Mutating a nanobody against a Ferrimonas STAS domain protein

The target was a STAS domain-containing protein from Ferrimonas.

Target sequence: MSLQVSLQGSSLKLVGQLTVAEVEQHWPVPEHWFGGKAQQLDLALVDNVDSAGLAWLLELESRQQAAQGEFEWLHCSPKLTQLMTLYDLSLKQQRLVAKTTS

Starting nanobody, numbered sequentially along the chain like the target: EVQLVESGGGLVQPGGSLRLSCAASGRSFSAFTMAWFRQAPGQEREFVAGILGRSGRTLYADSVRGRFTNSRDNSKNTLYLQMNSLRAEDTAVYYCAAALIIIYVNDEYIFFLQYWGQGTLVTVSS

A model of the two together, with the target as the first chain:
């Protein structure tokens, strides 16, 4: 499954596979994804992710933050959430959970 | 270099009020998610209140909802926590933090926090 990326309103929507072969096909990342109206990474249609895919997502976040913004990551799969937890431990960052009871 | 510095802690009687400040430097945080966490002796740090960067939406732990107000002054790069109707269980070190990554899943926010202040002590005691 190939990786397709589209900016739909404020949402950067990812479809397909976030694996080494697929993310290499999206290099360099387009500048127009960052700093504008994009505010979310929508991962609902991502079928698979590996450590290379996570690294690529972190590059997107880094580019967005350099452009004075951030992404809200939506619909992370259980596998991606597990990889994020391992990544957080390796970077010695703290993971804390807050409920959306607002 | 990025720094977060909390201030405004102190000793207060139950029912009293305090206002905490978190002065940020090294970069602008006007569009980034920032939050307050607290840690009582022998406990893990717990979420208190947050402001989401994109929407400006405020989030509160159930234990402080209606009593605490989180706000931000972007011109001063400063986050505030107004704490009213303080109770003994609010006694803790309060930390300001800024997220690296924000995940929304299963009606919960997961914060991967990169920047932390050193904390300010709040003691609620008669």
């Amino acid at each position: 499954m190939s990786l397709q990326v589209s900016l739909q309103g404020s949402s950067l929507k990812l479809v397909g596979q976030l694996t080494v072969a697929e993310v290499e096909q999206h290099w360099p990342v387009p500048e127009h994804w960052f700093g504008g109206k994009a505010q979310q990474l929508d991962l609902a249609l991502v079928d698979n992710v590996d450590s290379a895919g996570l690294a690529w997502l972190l590059e997107l976040e880094s580019r967005q933050q350099a452009a004075q913004g951030e992404f809200e990551w939506l619909h992370c799969s259980p596998k991606l959430t597990q990889l994020m937890t391992l990544y957080d431990l390796s970077l010695k960052q703290q993971r804390l959970v807050a409920k959306t009871t607002s | 270099e990025v720094q977060l510095v909390e201030s405004g802690g102190g000793l207060v009687q139950p029912g009293g009020s305090l206002r905490l400040s978190c002065a940020a430097s090294g970069r602008s945080f006007s569009a980034f998610t920032m939050a307050w966490f607290r840690q009582a002796p022998g406990q893990e740090r717990e979420f208190v209140a947050g402001i989401l960067g994109r929407s400006g939406r405020t989030l509160y732990a159930d234990s402080v909802r209606g009593r605490f107000t989180n706000s931000r002054d972007n011109s001063k790069n400063t986050l505030y926590l107004q704490m009213n109707s303080l109770r003994a269980e609010d006694t803790a070190v309060y930390y300001c933090a800024a997220a690296l990554i924000i995940i929304y899943v299963n009606d919960e926010y997961i914060f991967f926090l990169q920047y932390w202040g050193q904390g300010t002590l709040v003691t609620v005691s008669s």

Binding was never measured, and every structure and outcome described here is a computational prediction.

The first mutant changed the nanobody's isoleucine 102 to valine, and interaction with the target was predicted to be disfavoured. In CDR3, Ile102 had rested against target Glu70 and paired its backbone with the strand at target Trp73. The mutant could not be placed reliably on the target, which those contacts hardly explained, since valine offers the same backbone. The starting design remained the current lead.

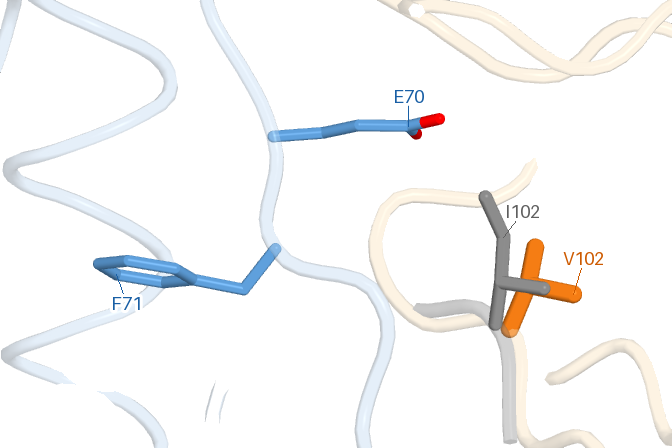
Isoleucine 102 to valine beside target Glu70 and Phe71, with the old side chain gray, the new one orange and target residues blue. Throughout, dashed lines are the polar contacts of just the one model drawn; the description keeps to bonds found in a majority of the models.

Changing aspartate 107 to isoleucine, tyrosine 109 to aspartate and phenylalanine 112 to glutamine, all in CDR3, gave a weaker predicted binder than the current lead. Asp107 had made a backbone bond to target Thr100, Tyr109 had hydrogen-bonded to target Glu72, and Phe112 had touched target Met84, Asp88 and Arg95. No dependable complex emerged. An aspartate near Glu72 might have been repelled, but the three effects could not be separated.

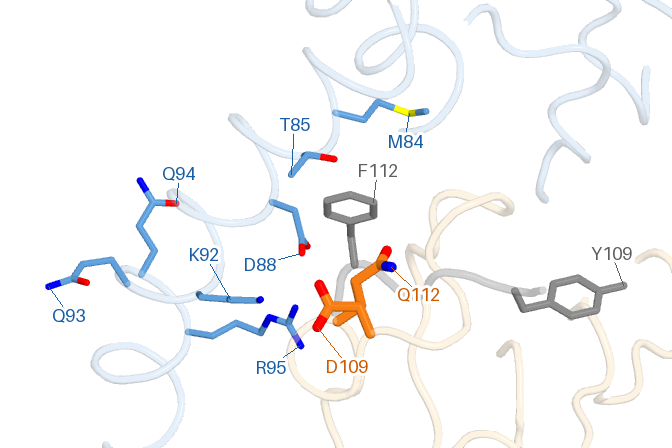
Phenylalanine 112 to glutamine and tyrosine 109 to aspartate, with target residues including Met84, Asp88 and Arg95.

The next mutant combined threonine 33 to arginine, isoleucine 101 to tyrosine and aspartate 107 to leucine. By prediction, it probably bound worse than the current lead. Thr33 in CDR1 had hydrogen-bonded to target Glu70, while Ile101 had nestled among target Leu58, Trp73 and Met84. Either larger replacement might have fitted awkwardly, though the modelled binding mode was too uncertain to tell.

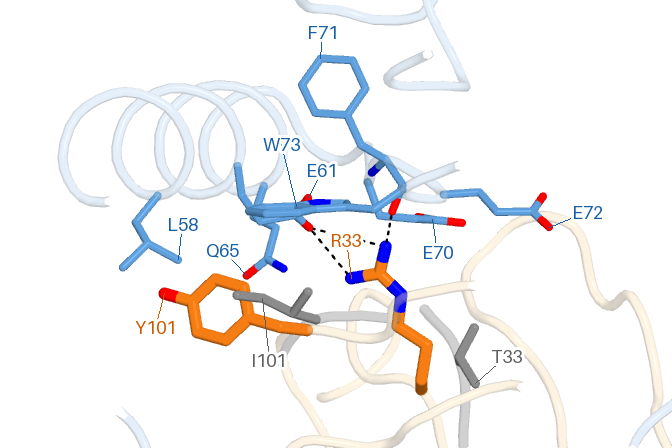
Isoleucine 101 to tyrosine and threonine 33 to arginine, with target residues including Leu58, Glu70 and Trp73.

For isoleucine 102 to aspartate, tyrosine 104 to isoleucine and aspartate 107 to threonine, the computed outcome was a loss against the current lead. Nanobody Tyr104 had shared the backbone pairing with target Trp73 and leaned on target Leu74 and Thr100. The mutant found no convincing position. Placing an acid near target Glu70 and removing the aromatic ring were both plausible costs.

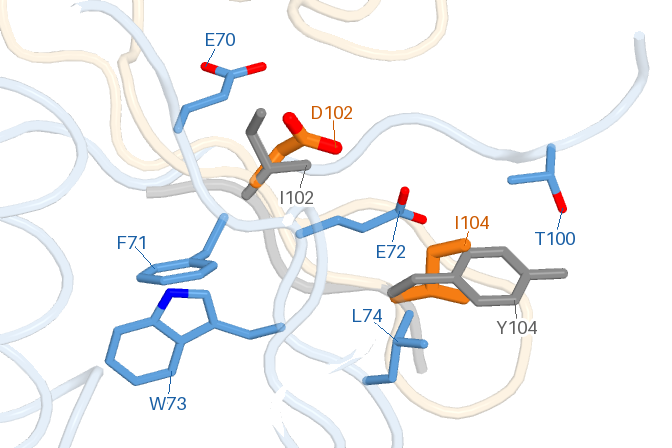
Tyrosine 104 to isoleucine and isoleucine 102 to aspartate, laid onto the earlier design's pose near target Glu70, Trp73 and Leu74.

With glutamate 108 changed to glycine and phenylalanine 111 to tryptophan, the modelled interaction was disfavoured. In CDR3, Glu108 had lain against target Val97 and Lys99, and Phe111 had paired its backbone with target Leu96 while touching Ala98. The new arrangement was unresolved. Glycine may have loosened the loop, or tryptophan may have been too bulky.

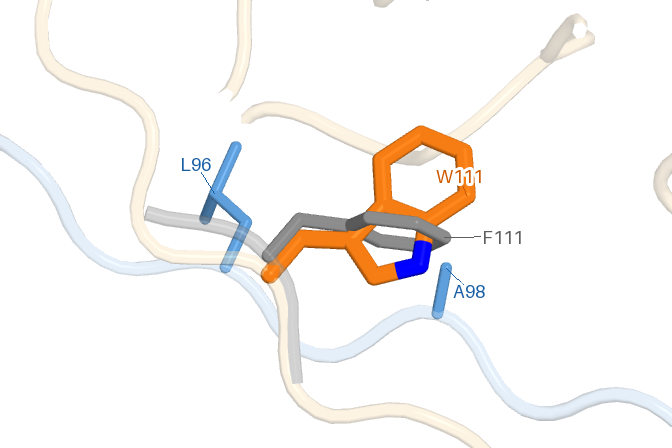
Phenylalanine 111 to tryptophan beside target Leu96 and Ala98.

Leucine 113 to phenylalanine made the nanobody a weaker predicted binder than the current lead. This CDR3 leucine had bonded backbone to backbone with target Gln94 and rested on target Leu96. The mutant had no trustworthy placement, suggesting that a flat ring suited this spot less well than leucine's branched side chain.

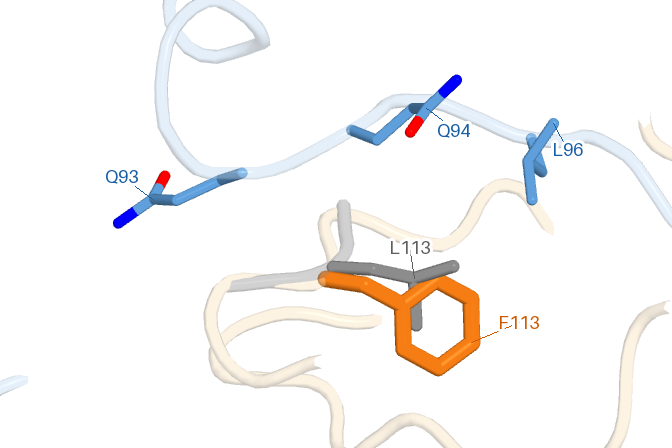
Leucine 113 to phenylalanine near target Gln93, Gln94 and Leu96.

A mutant with isoleucine 101 to alanine, isoleucine 102 to lysine and tyrosine 109 to valine probably bound worse than the current lead, according to the prediction. Alanine removed most of the side chain that had reached target Trp73 and Met84, and valine lacked the hydroxyl to bond with target Glu72. Lysine might have complemented target Glu70, but no firm complex appeared in which to check.

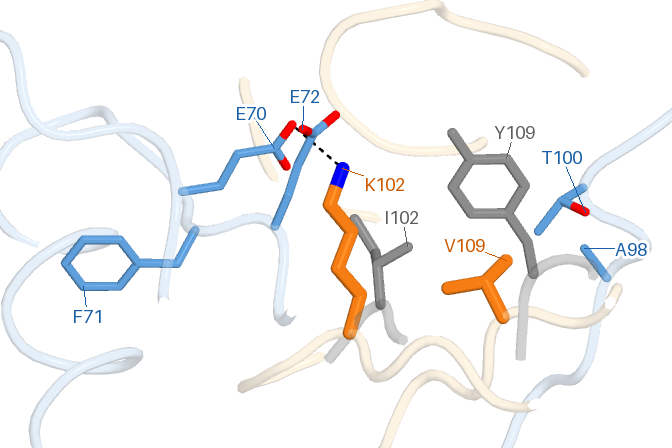
Tyrosine 109 to valine and isoleucine 102 to lysine, with target residues including Glu70, Glu72 and Ala98.

The predicted outcome for tyrosine 109 to phenylalanine with phenylalanine 111 to leucine was a loss relative to the current lead. The first mutation removed the hydroxyl that had engaged target Glu72, and the second shrank the side chain beside target Ala98. The mutant's position was uncertain, and neither mutation could be blamed individually.

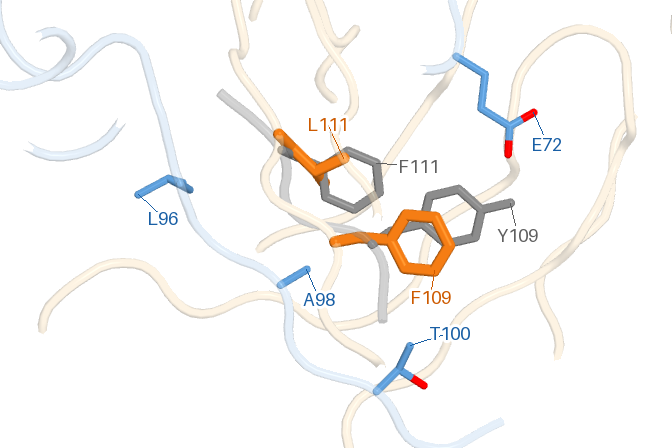
Tyrosine 109 to phenylalanine and phenylalanine 111 to leucine, with target Glu72, Leu96, Ala98 and Thr100.

Under the mutation of leucine 100 to valine, interaction was expected to be disfavoured. This CDR3 residue had used its backbone to hydrogen-bond to Gln65 on a target helix. Valine could in principle do the same, so the contacts did not explain why the mutant lacked a reliable binding mode.

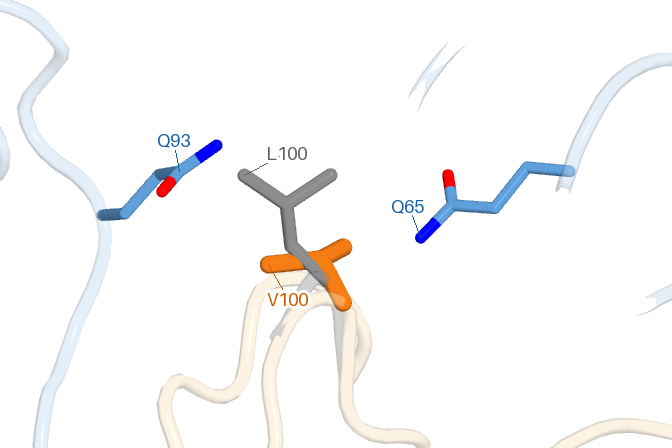
Leucine 100 to valine near target Gln65 and Gln93.

The glycine 53 to alanine mutant was a weaker computed binder than the current lead, which was still the starting design. Gly53 in CDR2 had made a backbone hydrogen bond to target Glu70. The mutant settled nowhere convincingly, perhaps because that close approach left little room for a side chain or needed glycine's backbone freedom.

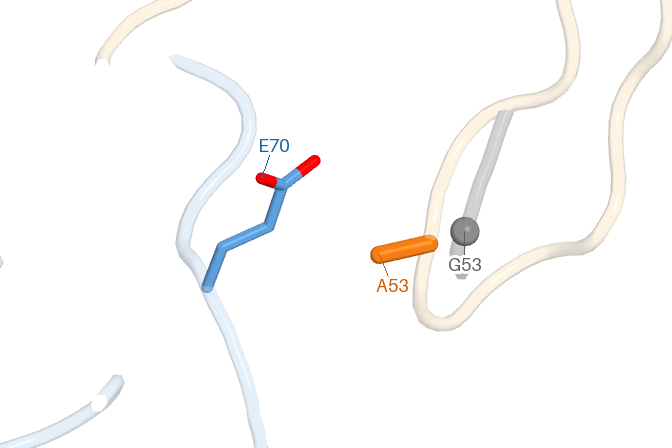
Glycine 53 to alanine beside target Glu70.

Leucine 100 to valine was then paired with isoleucine 101 to arginine, and the prediction was that this mutant probably bound better than the current lead. Val100 kept the backbone bond to target Gln65. Arg101 gave up isoleucine's contact with target Leu58, kept those with Trp73 and Met84, and formed salt bridges to the target's helical Glu61 and Asp88. Arginine can cover a nonpolar surface with its stem while its charged tip reaches acids. Since the valine alone had lost, the arginine appeared to make the difference. This mutant became the current lead.

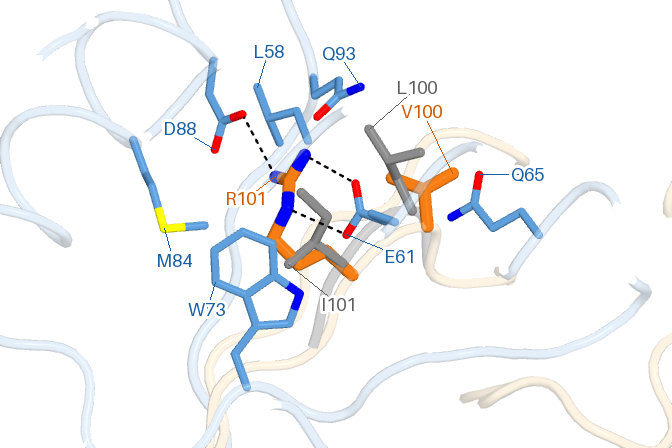
Isoleucine 101 to arginine and leucine 100 to valine, with target residues including Glu61, Gln65, Trp73 and Asp88.

For arginine 54 to leucine, isoleucine 110 to leucine and phenylalanine 111 to histidine, the modelled outcome was a large loss against the current lead. Arg54 in CDR2 had only grazed target Gln39 and Gln68, while Ile110 in CDR3 had rested on target Arg95. No credible complex formed. Polar histidine may have suited the surface at target Leu96 and Ala98 poorly, although the other mutations could also have mattered.

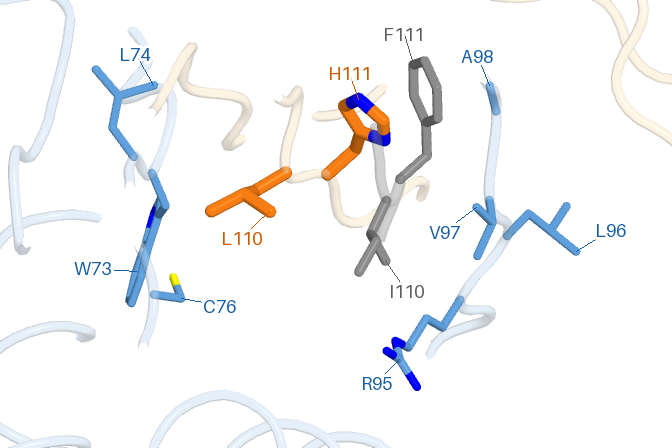
Phenylalanine 111 to histidine and isoleucine 110 to leucine, laid onto the earlier design's pose near target Arg95, Leu96 and Ala98.

With phenylalanine 29 to leucine, valine 100 to leucine, arginine 101 to leucine and phenylalanine 112 to tyrosine, predicted interaction was disfavoured. Nanobody position 29 had no steady target contact in either form, and position 100 kept its backbone bond. Leu101 still touched target Glu61, Trp73 and Met84 but could form no salt bridges. Their loss was the likeliest cost, apparently outweighing a new hydrogen bond from Tyr112 to target Arg95.

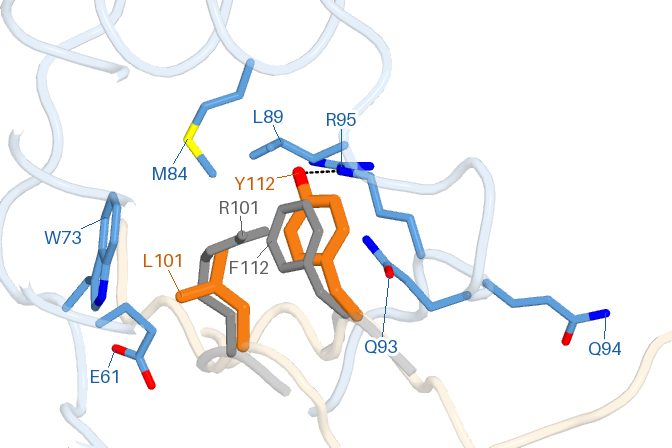
Arginine 101 to leucine and phenylalanine 112 to tyrosine, with target residues including Glu61, Trp73, Met84 and Arg95.

Phenylalanine 111 to leucine, this time alone, gave a stronger predicted binder than the current lead and was carried forward. Leucine kept the backbone pairing with target Leu96 and the contact with Ala98. Elsewhere, nanobody Arg54 engaged target Gly36 and Gln39, Tyr109 settled against target Glu72, and Arg101 left target Met84. The unchanged local contacts did not explain the gain, though the smaller side chain may have let the nanobody reseat. Its earlier loss had come with another mutation and without Arg101.

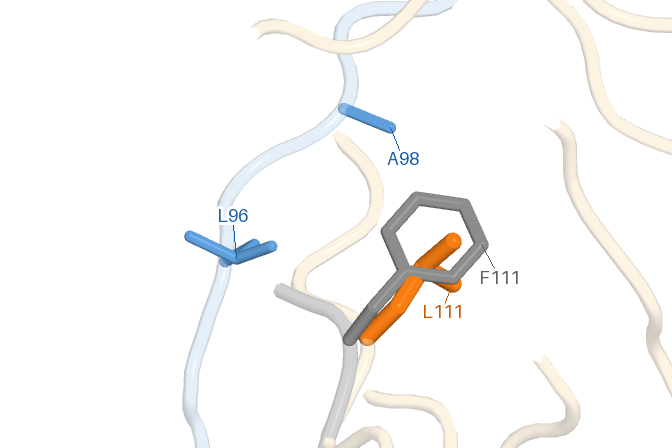
Phenylalanine 111 to leucine beside target Leu96 and Ala98.

Alanine 31 to serine, arginine 54 to serine and phenylalanine 112 to aspartate together probably bound better than the current lead, by computation. In CDR1, Ser31 hydrogen-bonded to the backbone of target Gln68, which alanine had only brushed. Ser54 traded arginine's bond to target Gly36 for bonds to target Glu70 and Glu72. Asp112 formed a salt bridge with target Arg95 but sat near the like charge of target Asp88. The nanobody's framework Asp62 also engaged the target's tail, from Thr100 to Ser102. The credit could not be divided, and all three mutations entered the current lead.

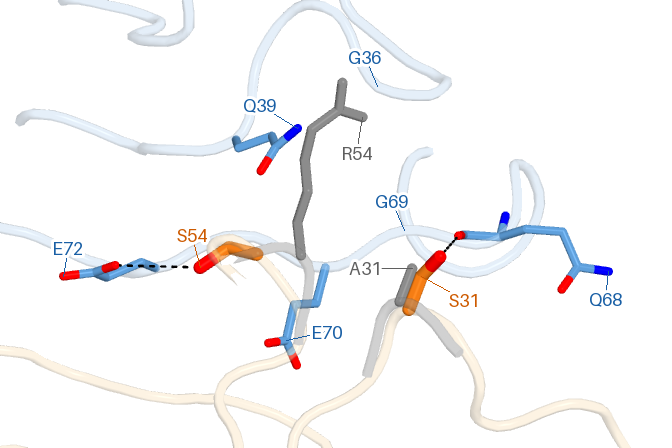
Arginine 54 to serine and alanine 31 to serine, with target residues including Gln39, Gln68, Glu70 and Glu72.

The computed result of isoleucine 103 to valine with leucine 111 to methionine was a large loss against the current lead. In CDR3, Ile103 had reached target Met84, whereas the shorter valine touched target Trp73. Met111 reproduced leucine's contacts. Farther away, nanobody Ser54 lost its bond to target Glu70, and Asp62 let go of target Thr100 and Thr101. A shift of the whole nanobody seemed possible, since the local changes alone looked too modest to explain the loss.

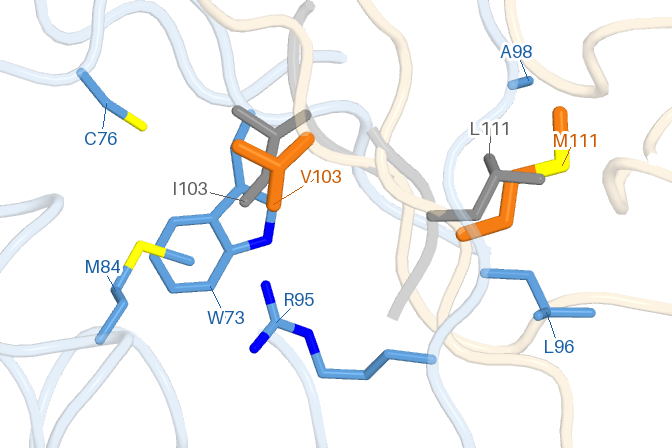
Leucine 111 to methionine and isoleucine 103 to valine, with target residues including Trp73, Met84, Leu96 and Ala98.

Under serine 31 to arginine, glycine 53 to arginine, valine 100 to phenylalanine and isoleucine 110 to leucine, interaction was predicted to be strongly disfavoured. The small residues at 31, 53 and 100 had hydrogen-bonded to target Gln68, Glu70 and Gln65, respectively, and Ile110 had touched target Arg95. The mutant could not be positioned with any certainty. Crowding was a reasonable inference, consistent with the earlier loss for even alanine at 53.

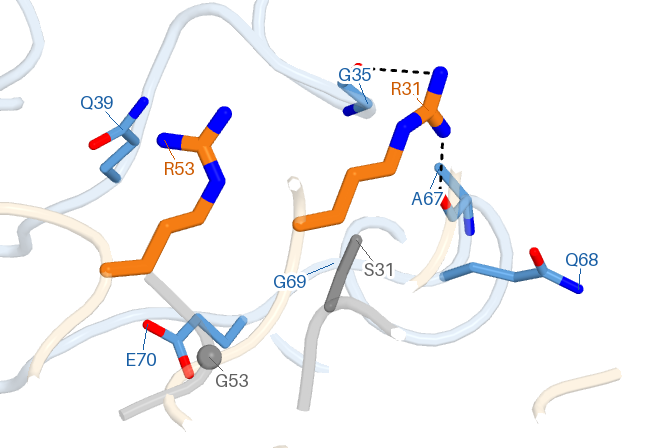
Serine 31 to arginine and glycine 53 to arginine, with target residues including Gln39, Gln68 and Glu70.

The mutant with phenylalanine 32 to threonine, isoleucine 102 to valine, aspartate 107 to glycine and aspartate 112 to valine was a stronger predicted binder than the current lead, and replaced it. Thr32 in CDR1 gave up most of phenylalanine's contact with target Gln65 and the loop from Gln68 to Glu70. Val102 left target Glu72 but stayed paired with Trp73, and position 107 had no steady contact before or after. Val112 lay against target Asp88, Gln93 and Arg95, sacrificing the salt bridge but removing the like-charge conflict. That relief may have helped, although no mutant isolated it. Valine 102 had lost alone in the starting design, so its effect may have depended on context.

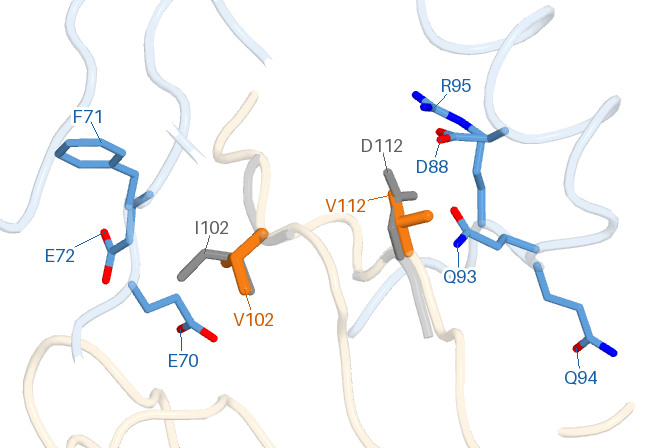
Aspartate 112 to valine and isoleucine 102 to valine, with target residues including Glu72, Asp88, Gln93 and Arg95.

Isoleucine 103 to aspartate, glutamate 108 to isoleucine and leucine 113 to histidine probably bound far worse than the current lead, in the prediction. The original residues had rested on target Trp73, Val97 and Leu96, respectively. No reliable complex remained. Putting polar groups at 103 and 113 against nonpolar partners was a plausible cause, though not a demonstrated one.

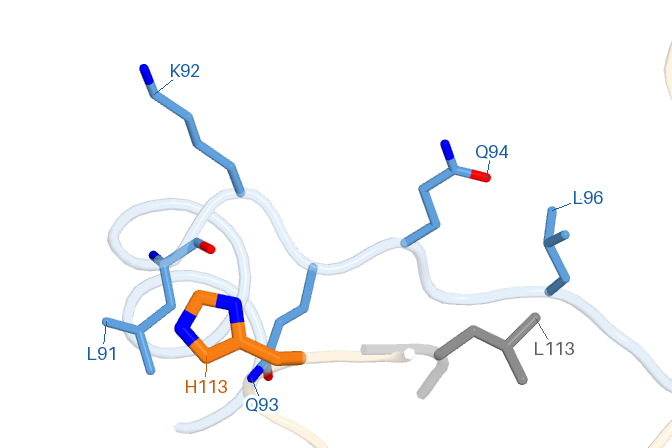
Leucine 113 to histidine, laid onto the earlier design's pose near target Gln93, Gln94 and Leu96.

The best design overall was therefore the mutant that introduced Thr32 and Val112. It also carried Ser31, Ser54, Val100, Arg101, Val102, Gly107 and Leu111, and was predicted to bind far better than the starting nanobody, with a confidently modelled interface.

Final sequence: EVQLVESGGGLVQPGGSLRLSCAASGRSFSSTTMAWFRQAPGQEREFVAGILGSSGRTLYADSVRGRFTNSRDNSKNTLYLQMNSLRAEDTAVYYCAAAVRVIYVNGEYILVLQYWGQGTLVTVSS

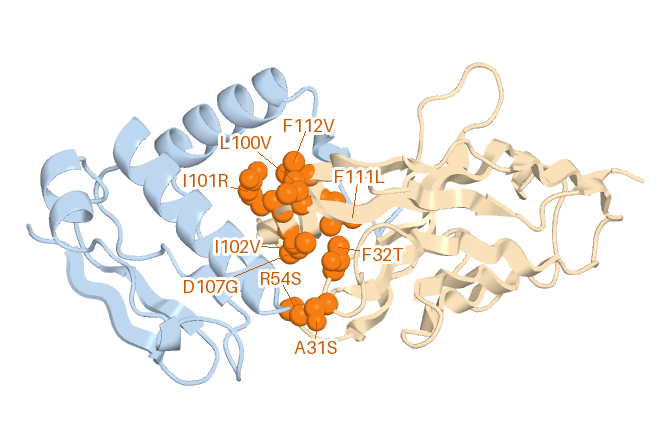
The final complex, with the target pale blue, the nanobody pale orange and side chains that differ from the start as orange spheres.

For this target, the predictions favoured a CDR3 that paired its backbone along two stretches: nanobody positions 102 and 104 with target Trp73, and 109, 111 and 113 with target Ala98, Leu96 and Gln94. The clearest side-chain preference was arginine at 101, lying against target Trp73 and bridging Glu61 and Asp88. Leucine was favoured at 111 and 113, beside target Ala98 and Leu96, where framework Phe37, Phe47 and Trp116 added nonpolar cover. Ile103, Tyr104 and Tyr109 were best retained, although they were only changed in combinations.

Around the target's Gln68 to Glu72, the predictions favoured small residues able to hydrogen-bond: Ser31, Thr33, Gly53 and Ser54. Between target Asp88 and Arg95, position 112 ended as a compact, neutral valine. Changes to avoid included removing the charge at 101, adding a side chain at 53, enlarging 113 and, less certainly, placing polar residues at 103, 111 or 113. Conservative mutations at 100, 102 and 111 appeared in both losing and winning mutants, so their predicted value had to be judged with the rest of the sequence.